Substitutions in a minibinder against the protein B1L550

The binder covered a mixed surface of its target, the protein with UniProt accession B1L550. On one side lay a helical face where glutamates surrounded exposed aliphatic side chains. Beside it, a strand and neighbouring loops offered backbone groups for hydrogen bonding.

Target sequence: MRLPEELLERARDIHSEAPSHRIKLDRVGSFGLKVPVEFKGFLLLAEADVWVSLPEGRRGVDLSRQVEAIYELSNPPKDPFSLCREAAISLLEKLNYADSSGVSIRFDAPLQDGESLKYYGVEISSIASDEIINKIRVEILGMTACPCTAELIRAYKSSEIAATHTQRSLGILEVSTKAEHPDPDKLASIIERAMSSPLRTYTKRPDEGGLVIRSLSNARLAEDVVREMIHLFLEEFGHLPEDTHILAAVRSMESVHMHDIYAERSFSLDEIRKEISSH

Starting minibinder, 94 residues: GEIRVTVEIEKDGKRIRFLYRFTSPEELEKALKEIERIIRRTGADRVRITVEASSEEEAERLADELRELAERLGYDEIEVTREGNRFTVEAERE

The binder's second strand paired with the backbone of target Asp130, Ile132 and Glu180, while its first helix lay across target Glu86, Ile89 and Glu93. Every structure and effect on binding described here was computed, not measured. In each trial, a script made substitutions in the best design so far, the incumbent.

Trial 1 made A31Y in the binder's first helix, where alanine had no persistent contact with the target. With this substitution, the complex was predicted to form far less readily. The binder could not be placed reliably, so no contacts explained the loss.

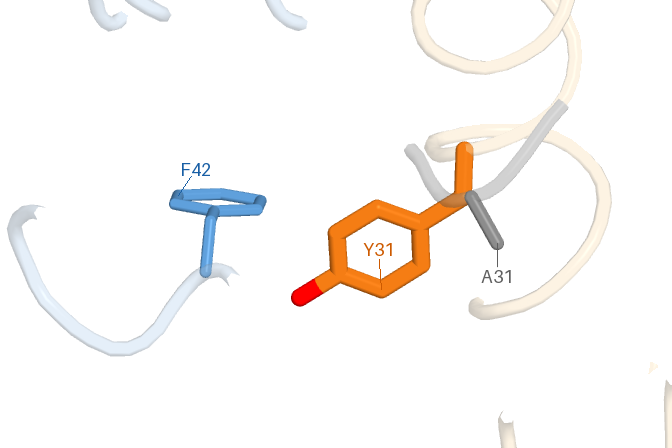
A31Y and target Phe42, with the old side chain in gray, the new one in orange and the target in blue. Throughout, dashed lines are the polar contacts of just the one model drawn; the text goes by what most predictions agree on, which may be fewer bonds.

Trial 2 combined I38V, R41M and T42L on the same helix. Ile38 had rested against target Glu86 and Ile89, Arg41 had paired with target Glu72 and touched Leu73, and Thr42 had met target Glu93. Predicted association was strongly disfavored relative to the incumbent. No dependable binding mode emerged, and the damage could not be assigned to any one substitution.

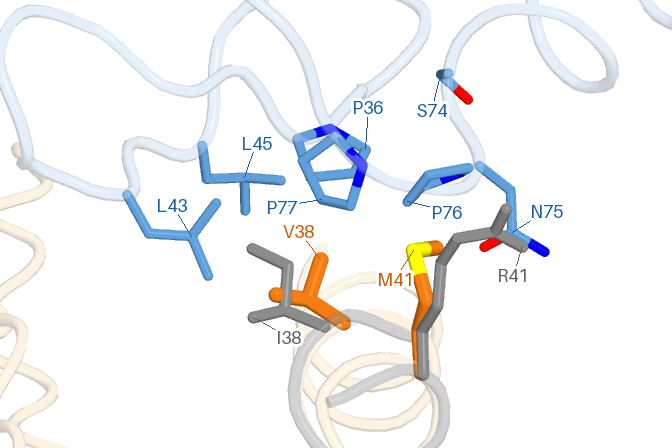
R41M and I38V, with target residues including Leu43, Leu45, Ser74 and Pro76.

Trial 3 made K14R and R21V in the second strand. Lys14 had hydrogen-bonded to the target backbone at Asn96 and Ala98; Arg21 had bonded to target Glu180 and His239 and touched Pro241. The computed verdict was a probable improvement, and the variant became the incumbent. Arg14 kept the lysine's bonds and added packing against target Leu92, while Val21 kept the backbone bond to target Glu180 and lay against Ala179 and His239. Extra nonpolar contact at either site may have helped.

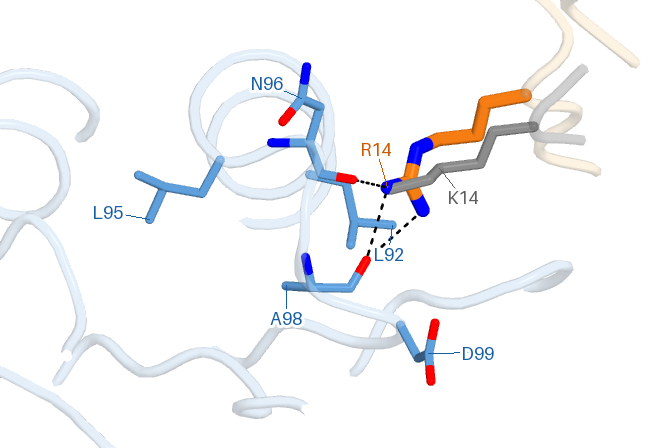
K14R with target Leu92, Leu95, Asn96, Ala98 and Asp99.

Trial 4 paired V21L with T42F. Val21 had sat against target Ala179 and His239, while Thr42 now only grazed target Ile89 and Glu93. Swapped into the incumbent, the pair boosted predicted binding and was kept. Leu21 also reached target Leu240 and Pro241, Phe42 covered target Ile89 and Glu93, and binder Lys11 gained a salt bridge to that glutamate. Either larger side chain could have helped by burying more surface.

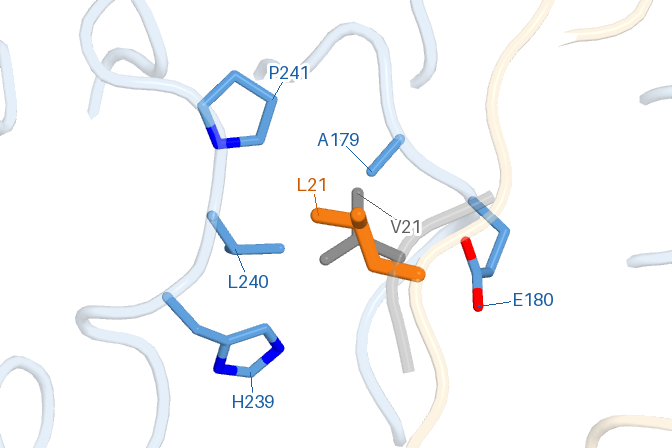
V21L with target Ala179, Glu180, His239, Leu240 and Pro241.

Trial 5 made E27K and R41L in the first helix. Glu27 had no regular partner, whereas Arg41 had engaged target Glu72 and Leu73. With both substitutions, the complex was expected to be slightly less stable. Leu41 touched target Leu73 and Glu86 but could form no salt bridge, and Lys27 came near the like-charged target Lys186. Either might have cost a little.

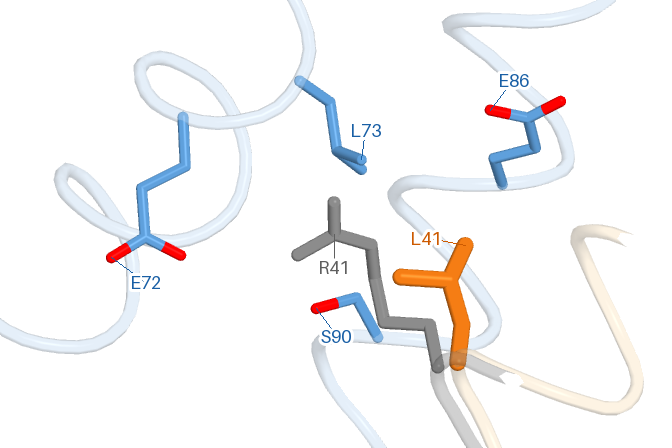
R41L with target Glu72, Leu73, Glu86 and Ser90.

Trial 6 combined L21V, shortening the side chain that reached target Leu240 and Pro241, with L66F at a second-helix position lacking stable target contact. Of the incumbent and the variant, neither was clearly the better predicted binder, so the incumbent stayed. Val21 gave up that reach but retained target Ala179, Glu180 and His239, and Phe66 found no partner. The leucine's extra contacts seemed dispensable.

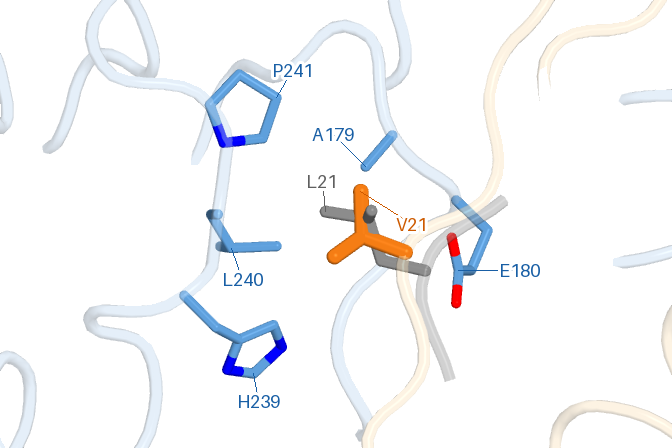
L21V with target Ala179, Glu180, His239, Leu240 and Pro241.

Trial 7 joined the same L21V to R41M, replacing the arginine that met target Glu72 and Leu73. The complex was predicted to form about as readily, and neither substitution was kept. Val21 sat as before, while Met41 lay against target Glu86, Ile89 and Ser90. Packing by the flexible methionine may have compensated for the missing salt bridge.

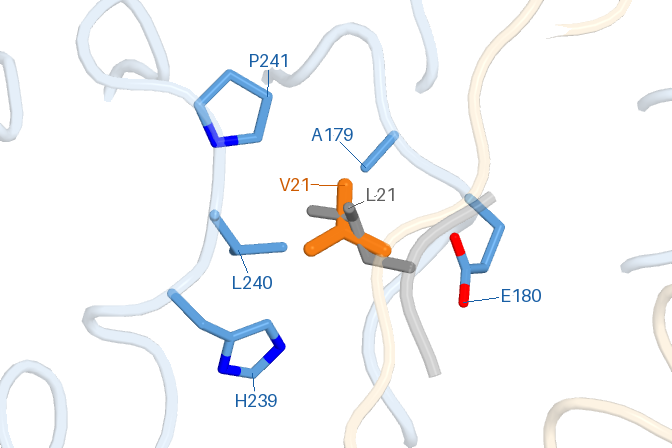
L21V beside target Ala179, Glu180 and His239 through Pro241.

Trial 8 made L19M and A31Y. In the second strand, Leu19 had touched target Lys178 and Ala179 and paired with the Glu180 backbone; Ala31 still lacked a partner. Predicted association was slightly favored over the incumbent, and both were carried forward. Met19 preserved the leucine's contacts, and Tyr31 leaned against target Glu180, a possible source of the gain. Since this tyrosine had fared so badly in the starting design, its effect apparently depended on the surrounding sequence.

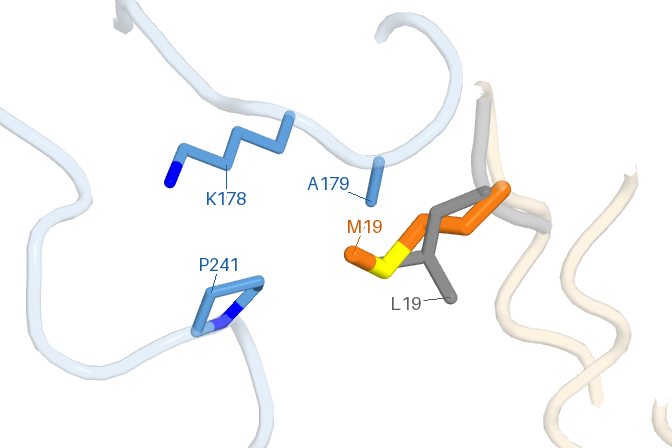
L19M with target Lys178, Ala179 and Pro241.

Trial 9 combined V5I, at a first-strand position without lasting target contact, with L21V, where leucine lay against the target's His239 loop. The prediction was a probable wash, leaving the incumbent in place. Ile5 stayed out of the interface, Val21 added a backbone hydrogen bond to target His239, and binder Met19 lost its own to target Glu180. These small shifts may have cancelled.

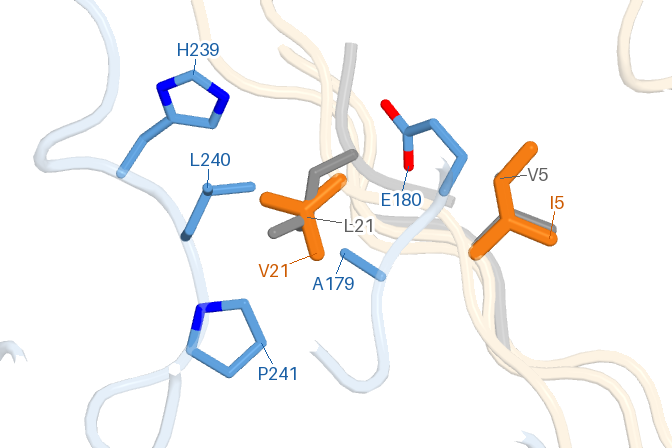
L21V and V5I, with target Ala179, Glu180 and His239 through Pro241.

Trial 10 made F42W and E60R. Phe42 had covered target Ile89 and Glu93, while Glu60, in the second helix, had no consistent partner. Introduced into the incumbent, the pair impaired modelled binding. Trp42 kept the packing and hydrogen-bonded to the target's Ile89 backbone, but bonds from binder Arg14 to target Asn96 and binder Met19 to target Glu180 disappeared. The larger ring may have shifted the binder, though Arg60 could also have contributed.

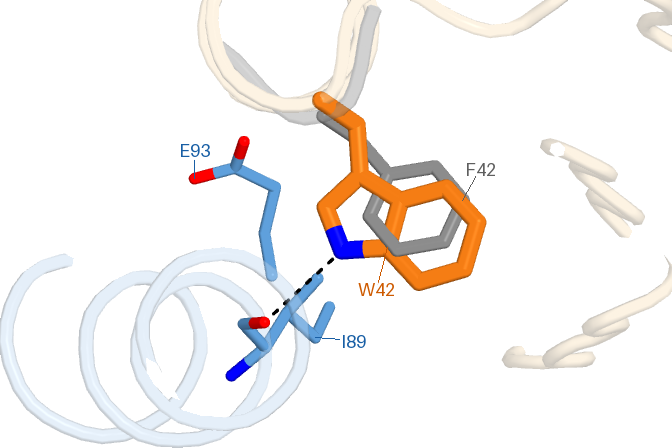
F42W with target Ile89 and Glu93.

Trial 11 tested R41L alone, removing the partner of target Glu72 and Leu73. With leucine there, the complex was computed to be less stable. Leu41 touched target Leu73 and Glu86, while binder Arg14 and Ile16 stopped packing against target Leu92. Because methionine had been tolerated, the lost charge was probably only part of the reason; branched leucine may have compensated less well.

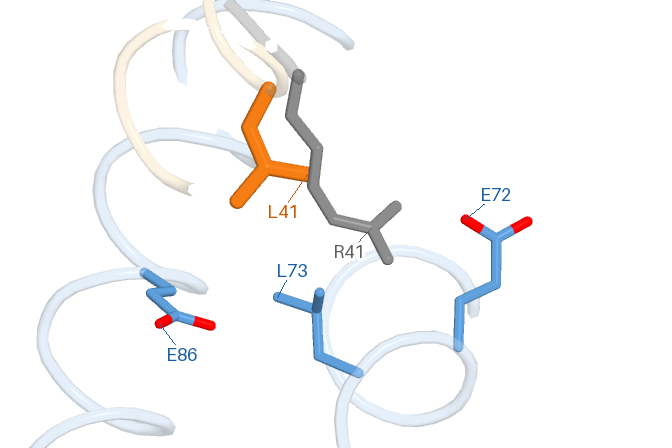
R41L with target Glu72, Leu73 and Glu86.

Trial 12 made R14H and Y31N. Arg14 had held target Leu92, Asn96 and Ala98, and Tyr31 had rested on target Glu180. Of the two designs, the better predicted binder was the incumbent, by a wide margin. Both new side chains scarcely reached those partners, and binder Met19 and Tyr20 lost contacts with target Glu180. Shorter side chains plausibly loosened both ends of the strand, in shares this trial could not separate.

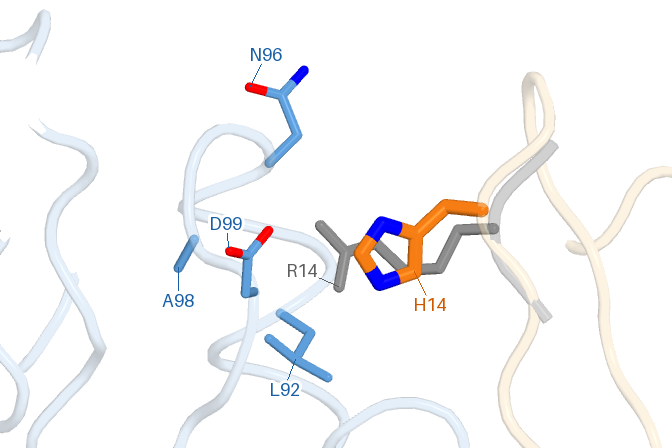
R14H with target Leu92, Asn96, Ala98 and Asp99.

Trial 13 combined E27K in the first helix with V47I in the third strand; neither old residue had kept contact with the target. The complex was predicted to form slightly more readily, and the variant became the incumbent. Neither new residue engaged the target, so contacts did not explain the gain. A more positive charge near an acidic surface, or better internal packing, were possibilities.

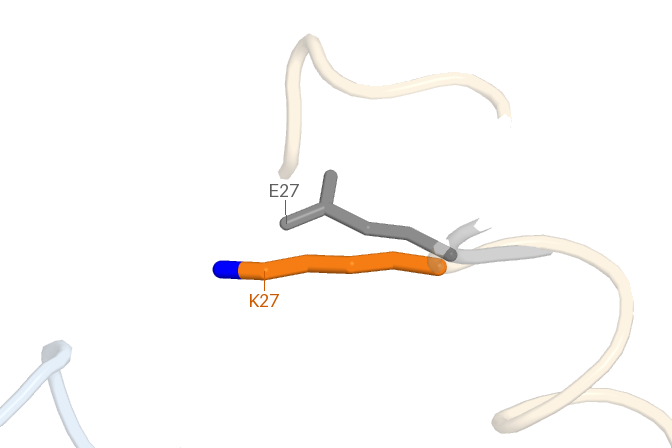
E27K, with no target residue near enough to draw.

Trial 14 isolated L21V, where leucine now touched target His239 and Leu240 and bonded through its backbone to Glu180. Predicted association was on par with the incumbent, which was retained. Val21 kept the bond and met target Ala179 and His239; elsewhere, binder Arg41 lost its bridge to target Glu72. The equivalence of valine and leucine suggested that Phe42 had supplied the gain in trial 4, although the background differed.

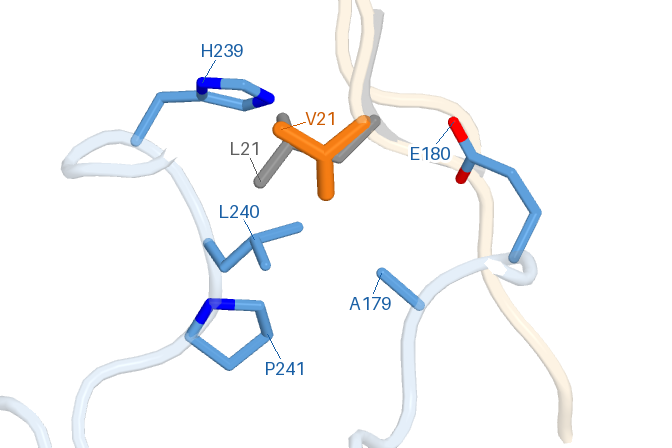
L21V against target Ala179, Glu180, His239, Leu240 and Pro241.

Trial 15 made I16E in the second strand, where isoleucine had nestled against target Leu92 and Ile132. The computed verdict was a probable impairment, and a large one. The binder no longer had a well-defined position, probably because burying a carboxylate against these hydrophobic residues would strip its water without supplying a partner.

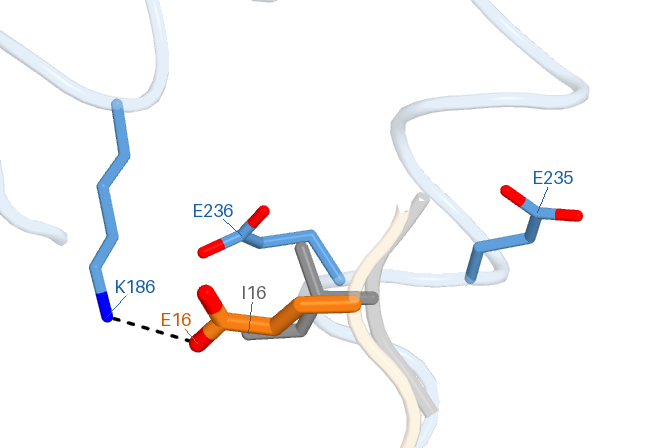
I16E with target Lys186, Glu235 and Glu236.

Trial 16 made K11R in the first strand, where lysine had formed a salt bridge with target Glu93. Placed in the incumbent, it left predicted binding essentially unaltered and was not kept. Arg11 made the same bridge, suggesting that either positive side chain would serve.

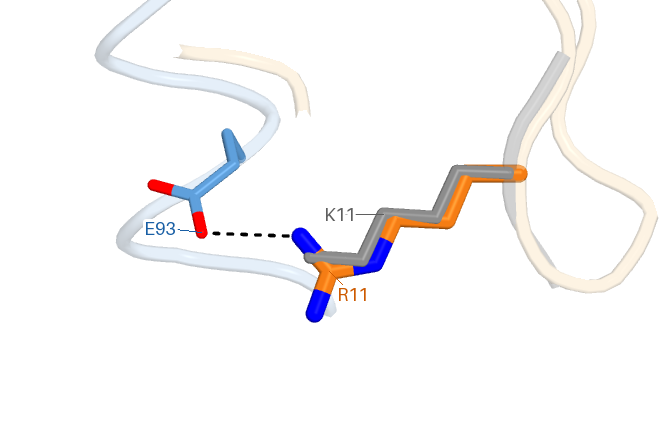
K11R with target Glu93.

Trial 17 combined R41L with E60R and E65K. Arg41 had engaged target Glu72 and Leu73, while the second-helix glutamates had no lasting partners. With all three, the complex was expected to be far less stable. Leu41 touched target Leu73, Glu86, Ile89 and Ser90, but binder Lys11 lost its salt bridge, and binder Arg14 and Phe18 lost packing on the target helix. Leucine probably contributed, given trial 11; any effect of Arg60 and Lys65, which stayed off the interface, was presumably indirect.

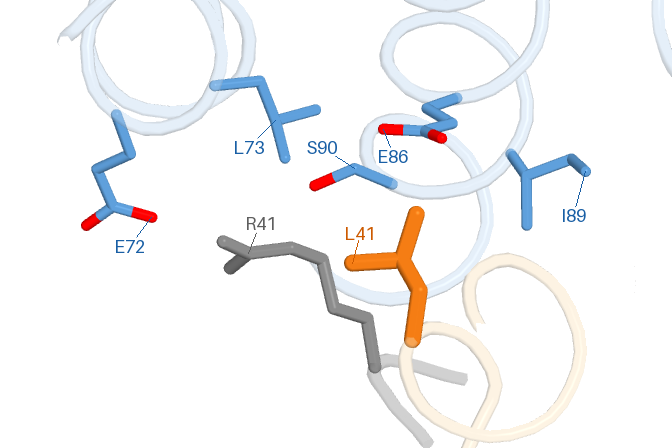
R41L with target Glu72, Leu73, Glu86, Ile89 and Ser90.

The best design overall came from trial 13. It carried K14R, L19M, R21L, E27K, A31Y, T42F and V47I, and was predicted to bind far better than the starting design, through a confidently modelled interface.

Final sequence: GEIRVTVEIEKDGRRIRFMYLFTSPEKLEKYLKEIERIIRRFGADRIRITVEASSEEEAERLADELRELAERLGYDEIEVTREGNRFTVEAERE

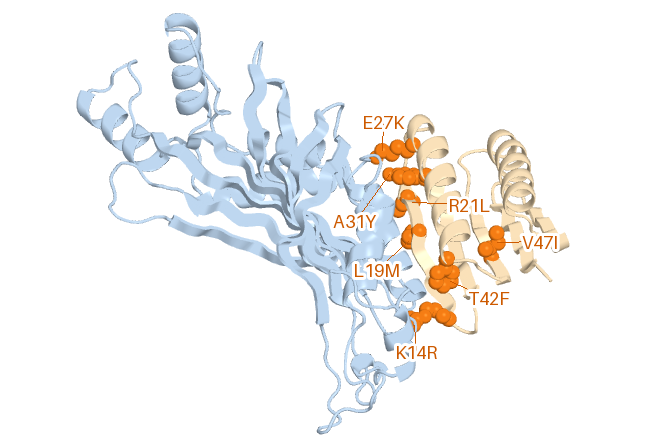
The final complex, with the target pale blue, the binder pale orange and side chains that differ from the start as orange spheres.

The predictions favored a binder strand whose backbone bonded to target Asp130, Ile132 and Glu180 through positions 17, 19 and 21. Along it, they favored a hydrophobic residue at 16 against target Leu92 and Ile132, alongside binder Phe18, and a long hydrogen-bond donor such as arginine at 14 to reach target Asn96 and Ala98. Valine and leucine served equally at binder position 21, as did lysine and arginine at 11.

On the binder's helix, the preferred arrangement had phenylalanine at 42 over target Ile89 and Glu93, and a long, flexible residue at 41, arginine or possibly methionine. Tyrosine at 31 suited only the later background. The substitutions to avoid, by these predictions, were an acidic residue at 16 and leucine at 41. Tryptophan at 42 and shorter polar residues at 14 and 31 also looked unfavorable, though they were tested only in combinations.